The target is an exo-alpha-sialidase from Actinomadura.

Target sequence: MPAIALALAFVGAVPPAQAAQPQPWRVVKTNDVSQYDDMAAVTATGRRNAWTFAVGDQHGQIIAQHWNGRVWRDATVPAGVPGEIREASATSASNVWAVGDSDSASRGSYALRWTGRKWVVAHRWATGIVSGVTAVGRNRAWVFSDGRRDAGVGTWYFDGRSWTQVQLPYNIERAGAVSARDIWAIANDSSDSFRVIAHYDGTAWTRVPVGDALPEDILGDEGEHSQQVFLSDVVAVSATEVWVTGMVRRTDELGTTRLPVAARWDGKRWQKVDVPGSWRPRVAAADGRGGLWISGEGAEGESGRDAPVLMHRSSDGMWSSSAVEAGGRIGYVDGMALVPGTTTLWGVGELRPADQSSSDGAIFRQG

Starting minibinder: MKEPTPNQQFKLRKKTYIFEKKVKHLIYQLKEFLKENSGASEERKKQYKLYLLLRIEDQIEEYLSFLKDYFKRLE

Every structure and outcome here comes from computation, and none from measured binding.

## Step 1: R13I and Y28W

Do R13I and Y28W improve the binder's affinity?

Prediction: No, affinity drops sharply. In the starting design, R13 forms a salt bridge with target D103, and Y28 hydrogen-bonds to target R149. Isoleucine lacks the charge and tryptophan the hydroxyl, so either could be responsible. The variant cannot be placed reliably, leaving its new contacts unknown.

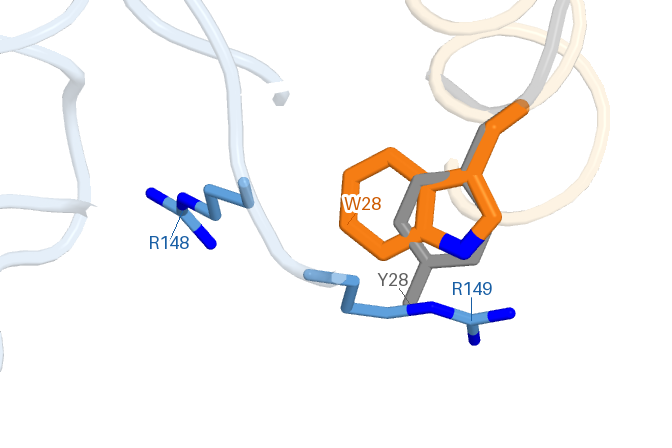
Y28W overlaid on the earlier pose near target R148 and R149, with the old side chain gray, the new one orange and target residues blue. Here and below, any dashes link polar atoms that lie close in one sampled model; the text counts only contacts that most of the models share.

## Step 2: L52R and D69A

What do L52R and D69A do to binding?

Prediction: They weaken it severely. Binder L52 rests against target F194, while D69 pairs with target R352. No dependable complex emerges, perhaps because arginine brings charge to a hydrophobic contact, alanine removes a salt bridge, or both.

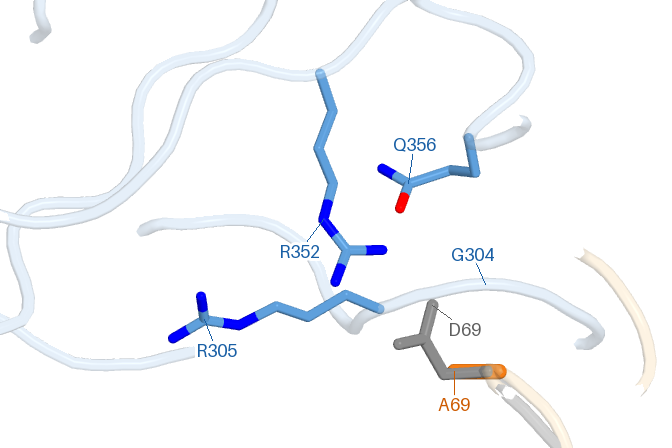
D69A on the earlier pose, beside target G304, R305 and R352.

## Step 3: K14N and K68Y

Say we build in K14N and K68Y. Gain, loss or no real change?

Prediction: A large loss. Binder K14 lies along target E84, D101 and D103, and K68 forms a salt bridge with target D306. Short, polar asparagine may cover the first patch poorly, and tyrosine has no charge for the second, though the variant's placement is too uncertain to tell.

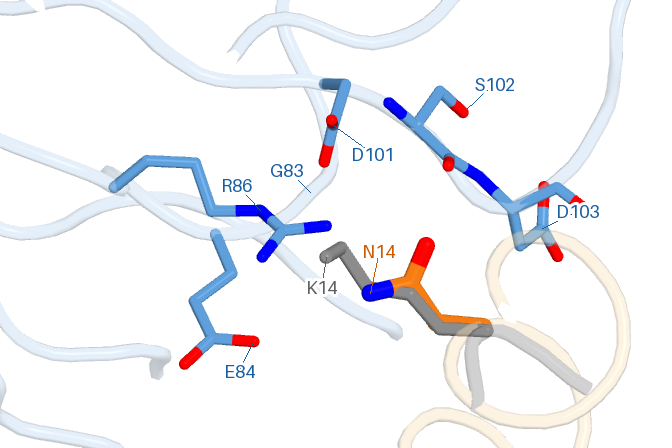
K14N on the earlier pose, among target E84, R86, D101 and D103.

## Step 4: K21R and H25G

Do K21R and H25G push affinity up or down?

Prediction: Up, by a lot. Binder R21 keeps lysine's hydrogen bond to the target's D150 backbone, adding a salt bridge to D150 and packing against I129. Binder G25 gives up histidine's hydrogen bond to target N171 and only grazes the surface. Nearby, binder Q29 gains contact with target R148, while Y28 loses its hydrogen bond to target R149.

Arginine's reach may help, as may the room glycine leaves. Both substitutions enter the working design.

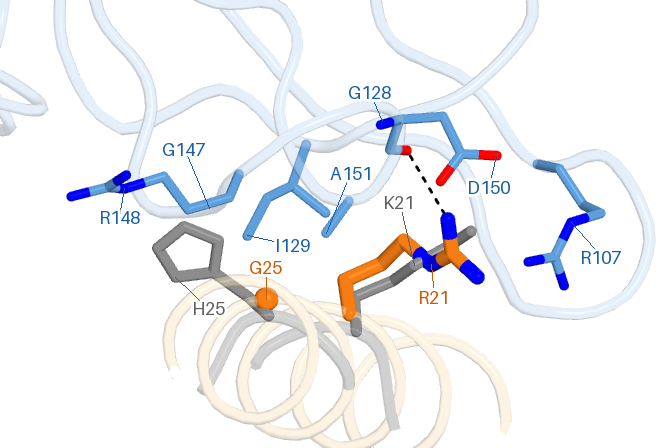
K21R and H25G with target I129, G147, R148, D150 and A151.

## Step 5: K11L and Y28V

Gain, loss or no change from K11L and Y28V?

Prediction: A heavy loss. Binder K11 pairs with target D38, and Y28 now lies against target R148 and R149 while hydrogen-bonding to D150. Neither leucine nor valine can make those polar interactions, which may be why no convincing bound arrangement appears.

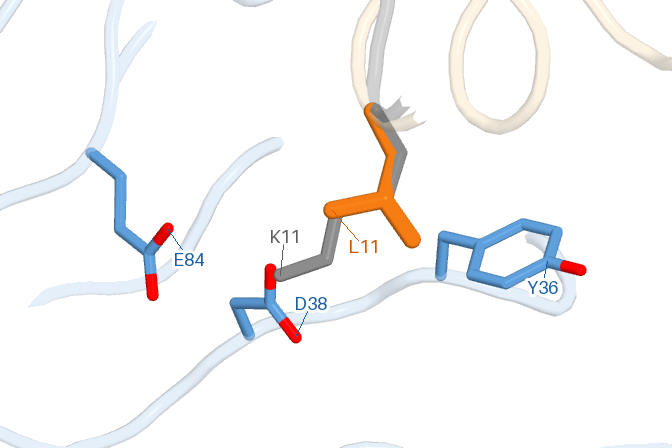
K11L on the earlier pose, near target Y36, D38 and E84.

## Step 6: F10T and K68H

Does affinity improve with F10T and K68H?

Prediction: No, it falls steeply. Binder F10 nestles among target V55, H59, G60, P82, G83 and D103, a patch threonine is probably too small to cover. Histidine, mostly neutral, is also a poor replacement for K68's charge opposite target D306. Where the variant sits is unresolved.

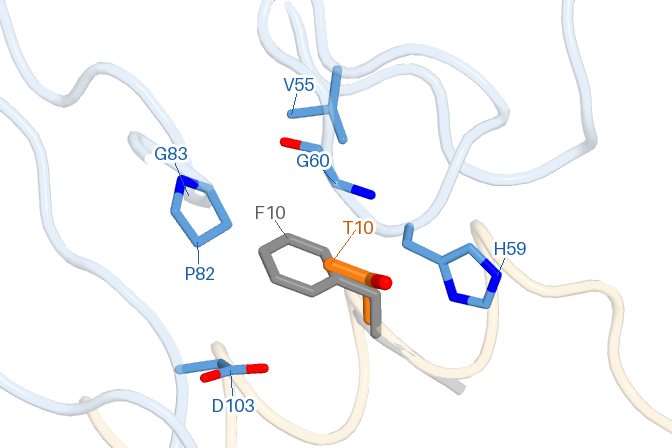
F10T on the earlier pose, among target V55, H59, P82 and D103.

## Step 7: F10L and K35M

What happens to binding with F10L and K35M?

Prediction: It weakens greatly. Binder K35 has no lasting target contact, so suspicion falls on F10L. Leucine is hydrophobic, but the patch around target H59 and G60 may need a broad, flat ring. With paired substitutions and no trustworthy structure, that remains an inference.

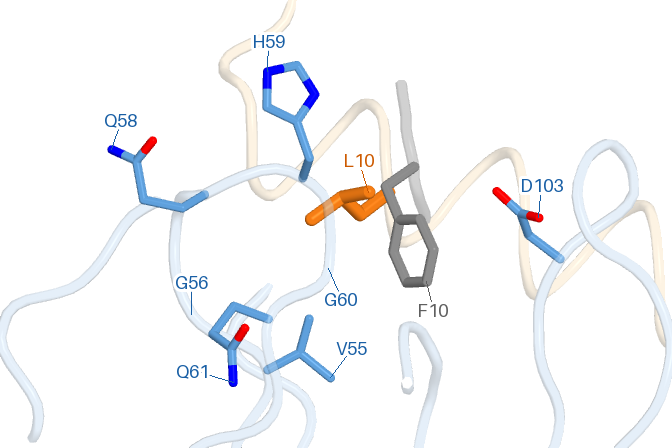
F10L on the earlier pose, beside target V55, H59, G60 and D103.

## Step 8: K11R and Y17R

Suppose we introduce K11R and Y17R. Does binding gain, lose or hold?

Prediction: It loses substantially. Binder R11 preserves the salt bridge to target D38. Y17, however, packs against target S102, D103, S104, R107 and I129 and hydrogen-bonds to the G108 and G128 backbones, whereas R17 merely brushes S104. Binder R13 also loses hold of target D103. Losing the tyrosine looks the likelier cause.

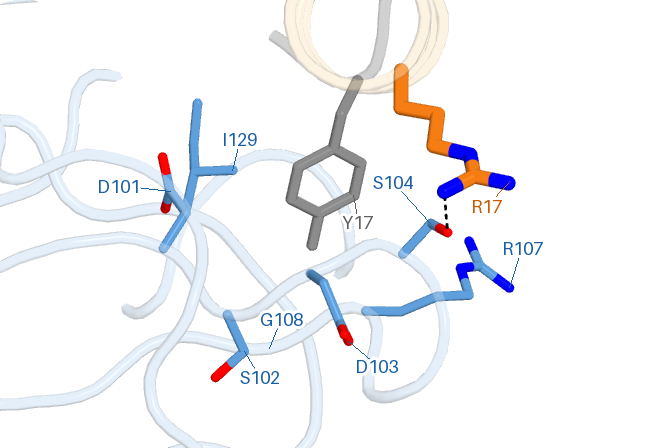
Y17R with target D103, S104, R107, G108 and I129.

## Step 9: L54Y and R73T

Which way do L54Y and R73T move affinity?

Prediction: Far down. Binder L54 touches target Q228, and R73 pairs with target E350 despite the like charge of nearby R352. Tyrosine might crowd its site and threonine cannot keep the salt bridge, but there is no reliable complex to check either idea.

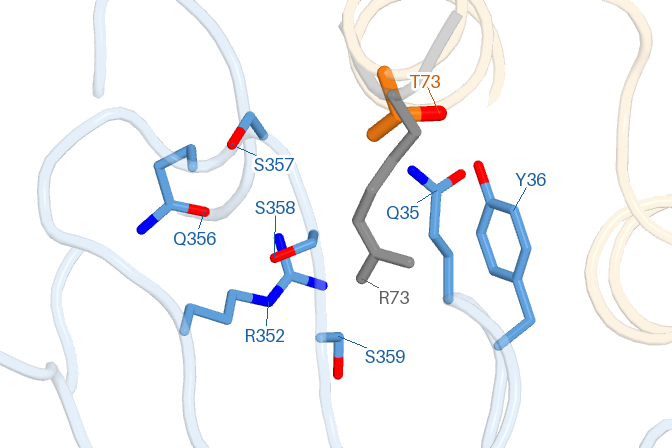
R73T on the earlier pose, near target Y36, R352 and Q356.

## Step 10: F10T and R44W

Is it gain, loss or no change for F10T and R44W?

Prediction: A major loss. Binder R44 only skims target S191, and tryptophan's effect there is unclear because the variant cannot be positioned with confidence. Removing F10's ring from the target's H59 patch is again a plausible cause.

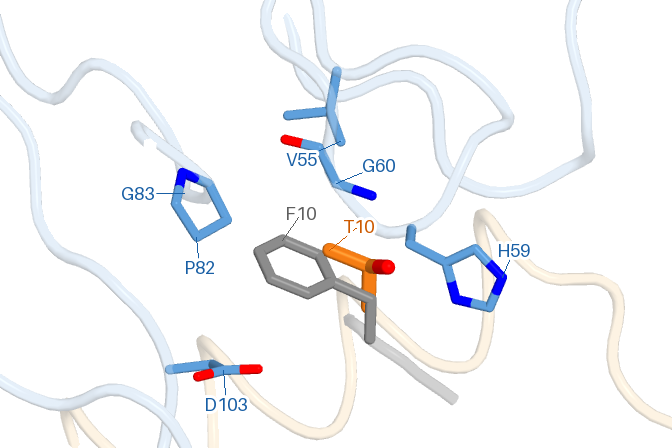
F10T on the earlier pose, with target H59, G60, P82 and G83.

## Step 11: E61S and E62Q

Would E61S and E62Q raise affinity?

Prediction: No, it drops markedly. Binder E61 forms salt bridges with target R249 and R258, and E62 with target R282. The variant's binding geometry is uncertain, but neutralizing both acids probably leaves this basic patch short of partners.

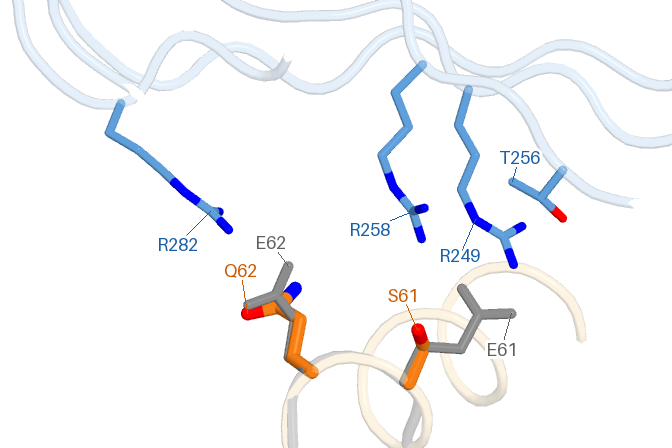
E61S and E62Q on the earlier pose, facing target R249, R258 and R282.

## Step 12: K14L and Y51N

How do K14L and Y51N affect binding?

Prediction: They strengthen it. Binder L14 gives up a salt bridge to target D101, but keeps lysine's packing, touches G83 and removes a positive charge beside target R86. On the second helix, N51 retains tyrosine's contacts with target F194 and L219 and adds side-chain hydrogen bonds to D217 and Q228.

Less repulsion, better hydrogen bonding or both could explain the gain. The working design takes both substitutions.

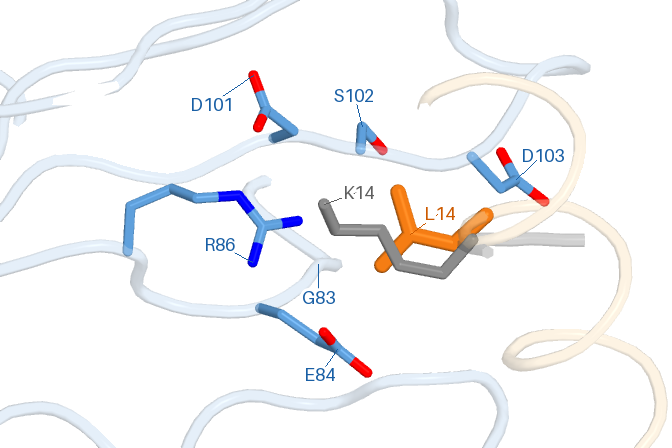
K14L among target G83, E84, R86, D101 and D103.

## Step 13: L14Y and R21Y

Say we make L14Y and R21Y. Gain, loss or much the same?

Prediction: No real change. Binder Y14 still touches target E84 and D101 but loses G83, S102 and D103. Binder Y21 trades arginine's bonds to target D150 for hydrogen bonds to R107 and T127, staying against I129 and A151. These exchanges may roughly cancel, and neither substitution is kept.

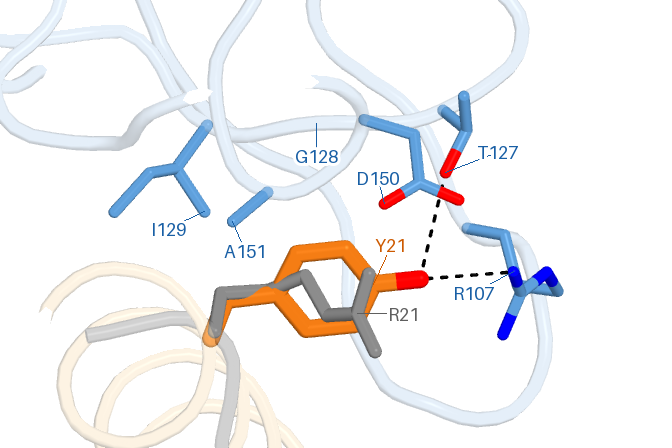
R21Y with target R107, T127, I129, D150 and A151.

## What this target wants

The best design carries K14L, K21R, H25G and Y51N, and is predicted to bind far better than the start.

Final sequence: MKEPTPNQQFKLRLKTYIFERKVKGLIYQLKEFLKENSGASEERKKQYKLNLLLRIEDQIEEYLSFLKDYFKRLE

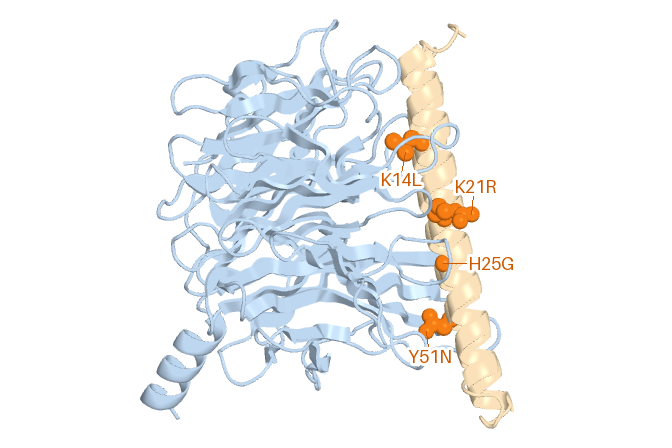
The final complex, with the target pale blue, the binder pale orange and side chains that differ from the start as orange spheres.

On the binder's first helix, the predictions favor aromatic rings at F10, Y17 and Y28, against the target loops around H59, S104 and R149, respectively. They also favor leucine at 14, near target R86, and arginine at 21 together with glycine at 25. Tyrosines at both 14 and 21 do about as well.

On the second helix, they favor a small hydrogen-bonding side chain at 51 and a hydrophobic L52 against target F194. Charges should complement the local surface: acids at 61, 62 and 69 face target arginines, while bases at 68, and at 11 and 13 on the first helix, face aspartates.

The predictions argue against replacing those aromatics, especially F10, or neutralizing those charges. Because every substitution comes with a partner, each single-position preference remains an inference.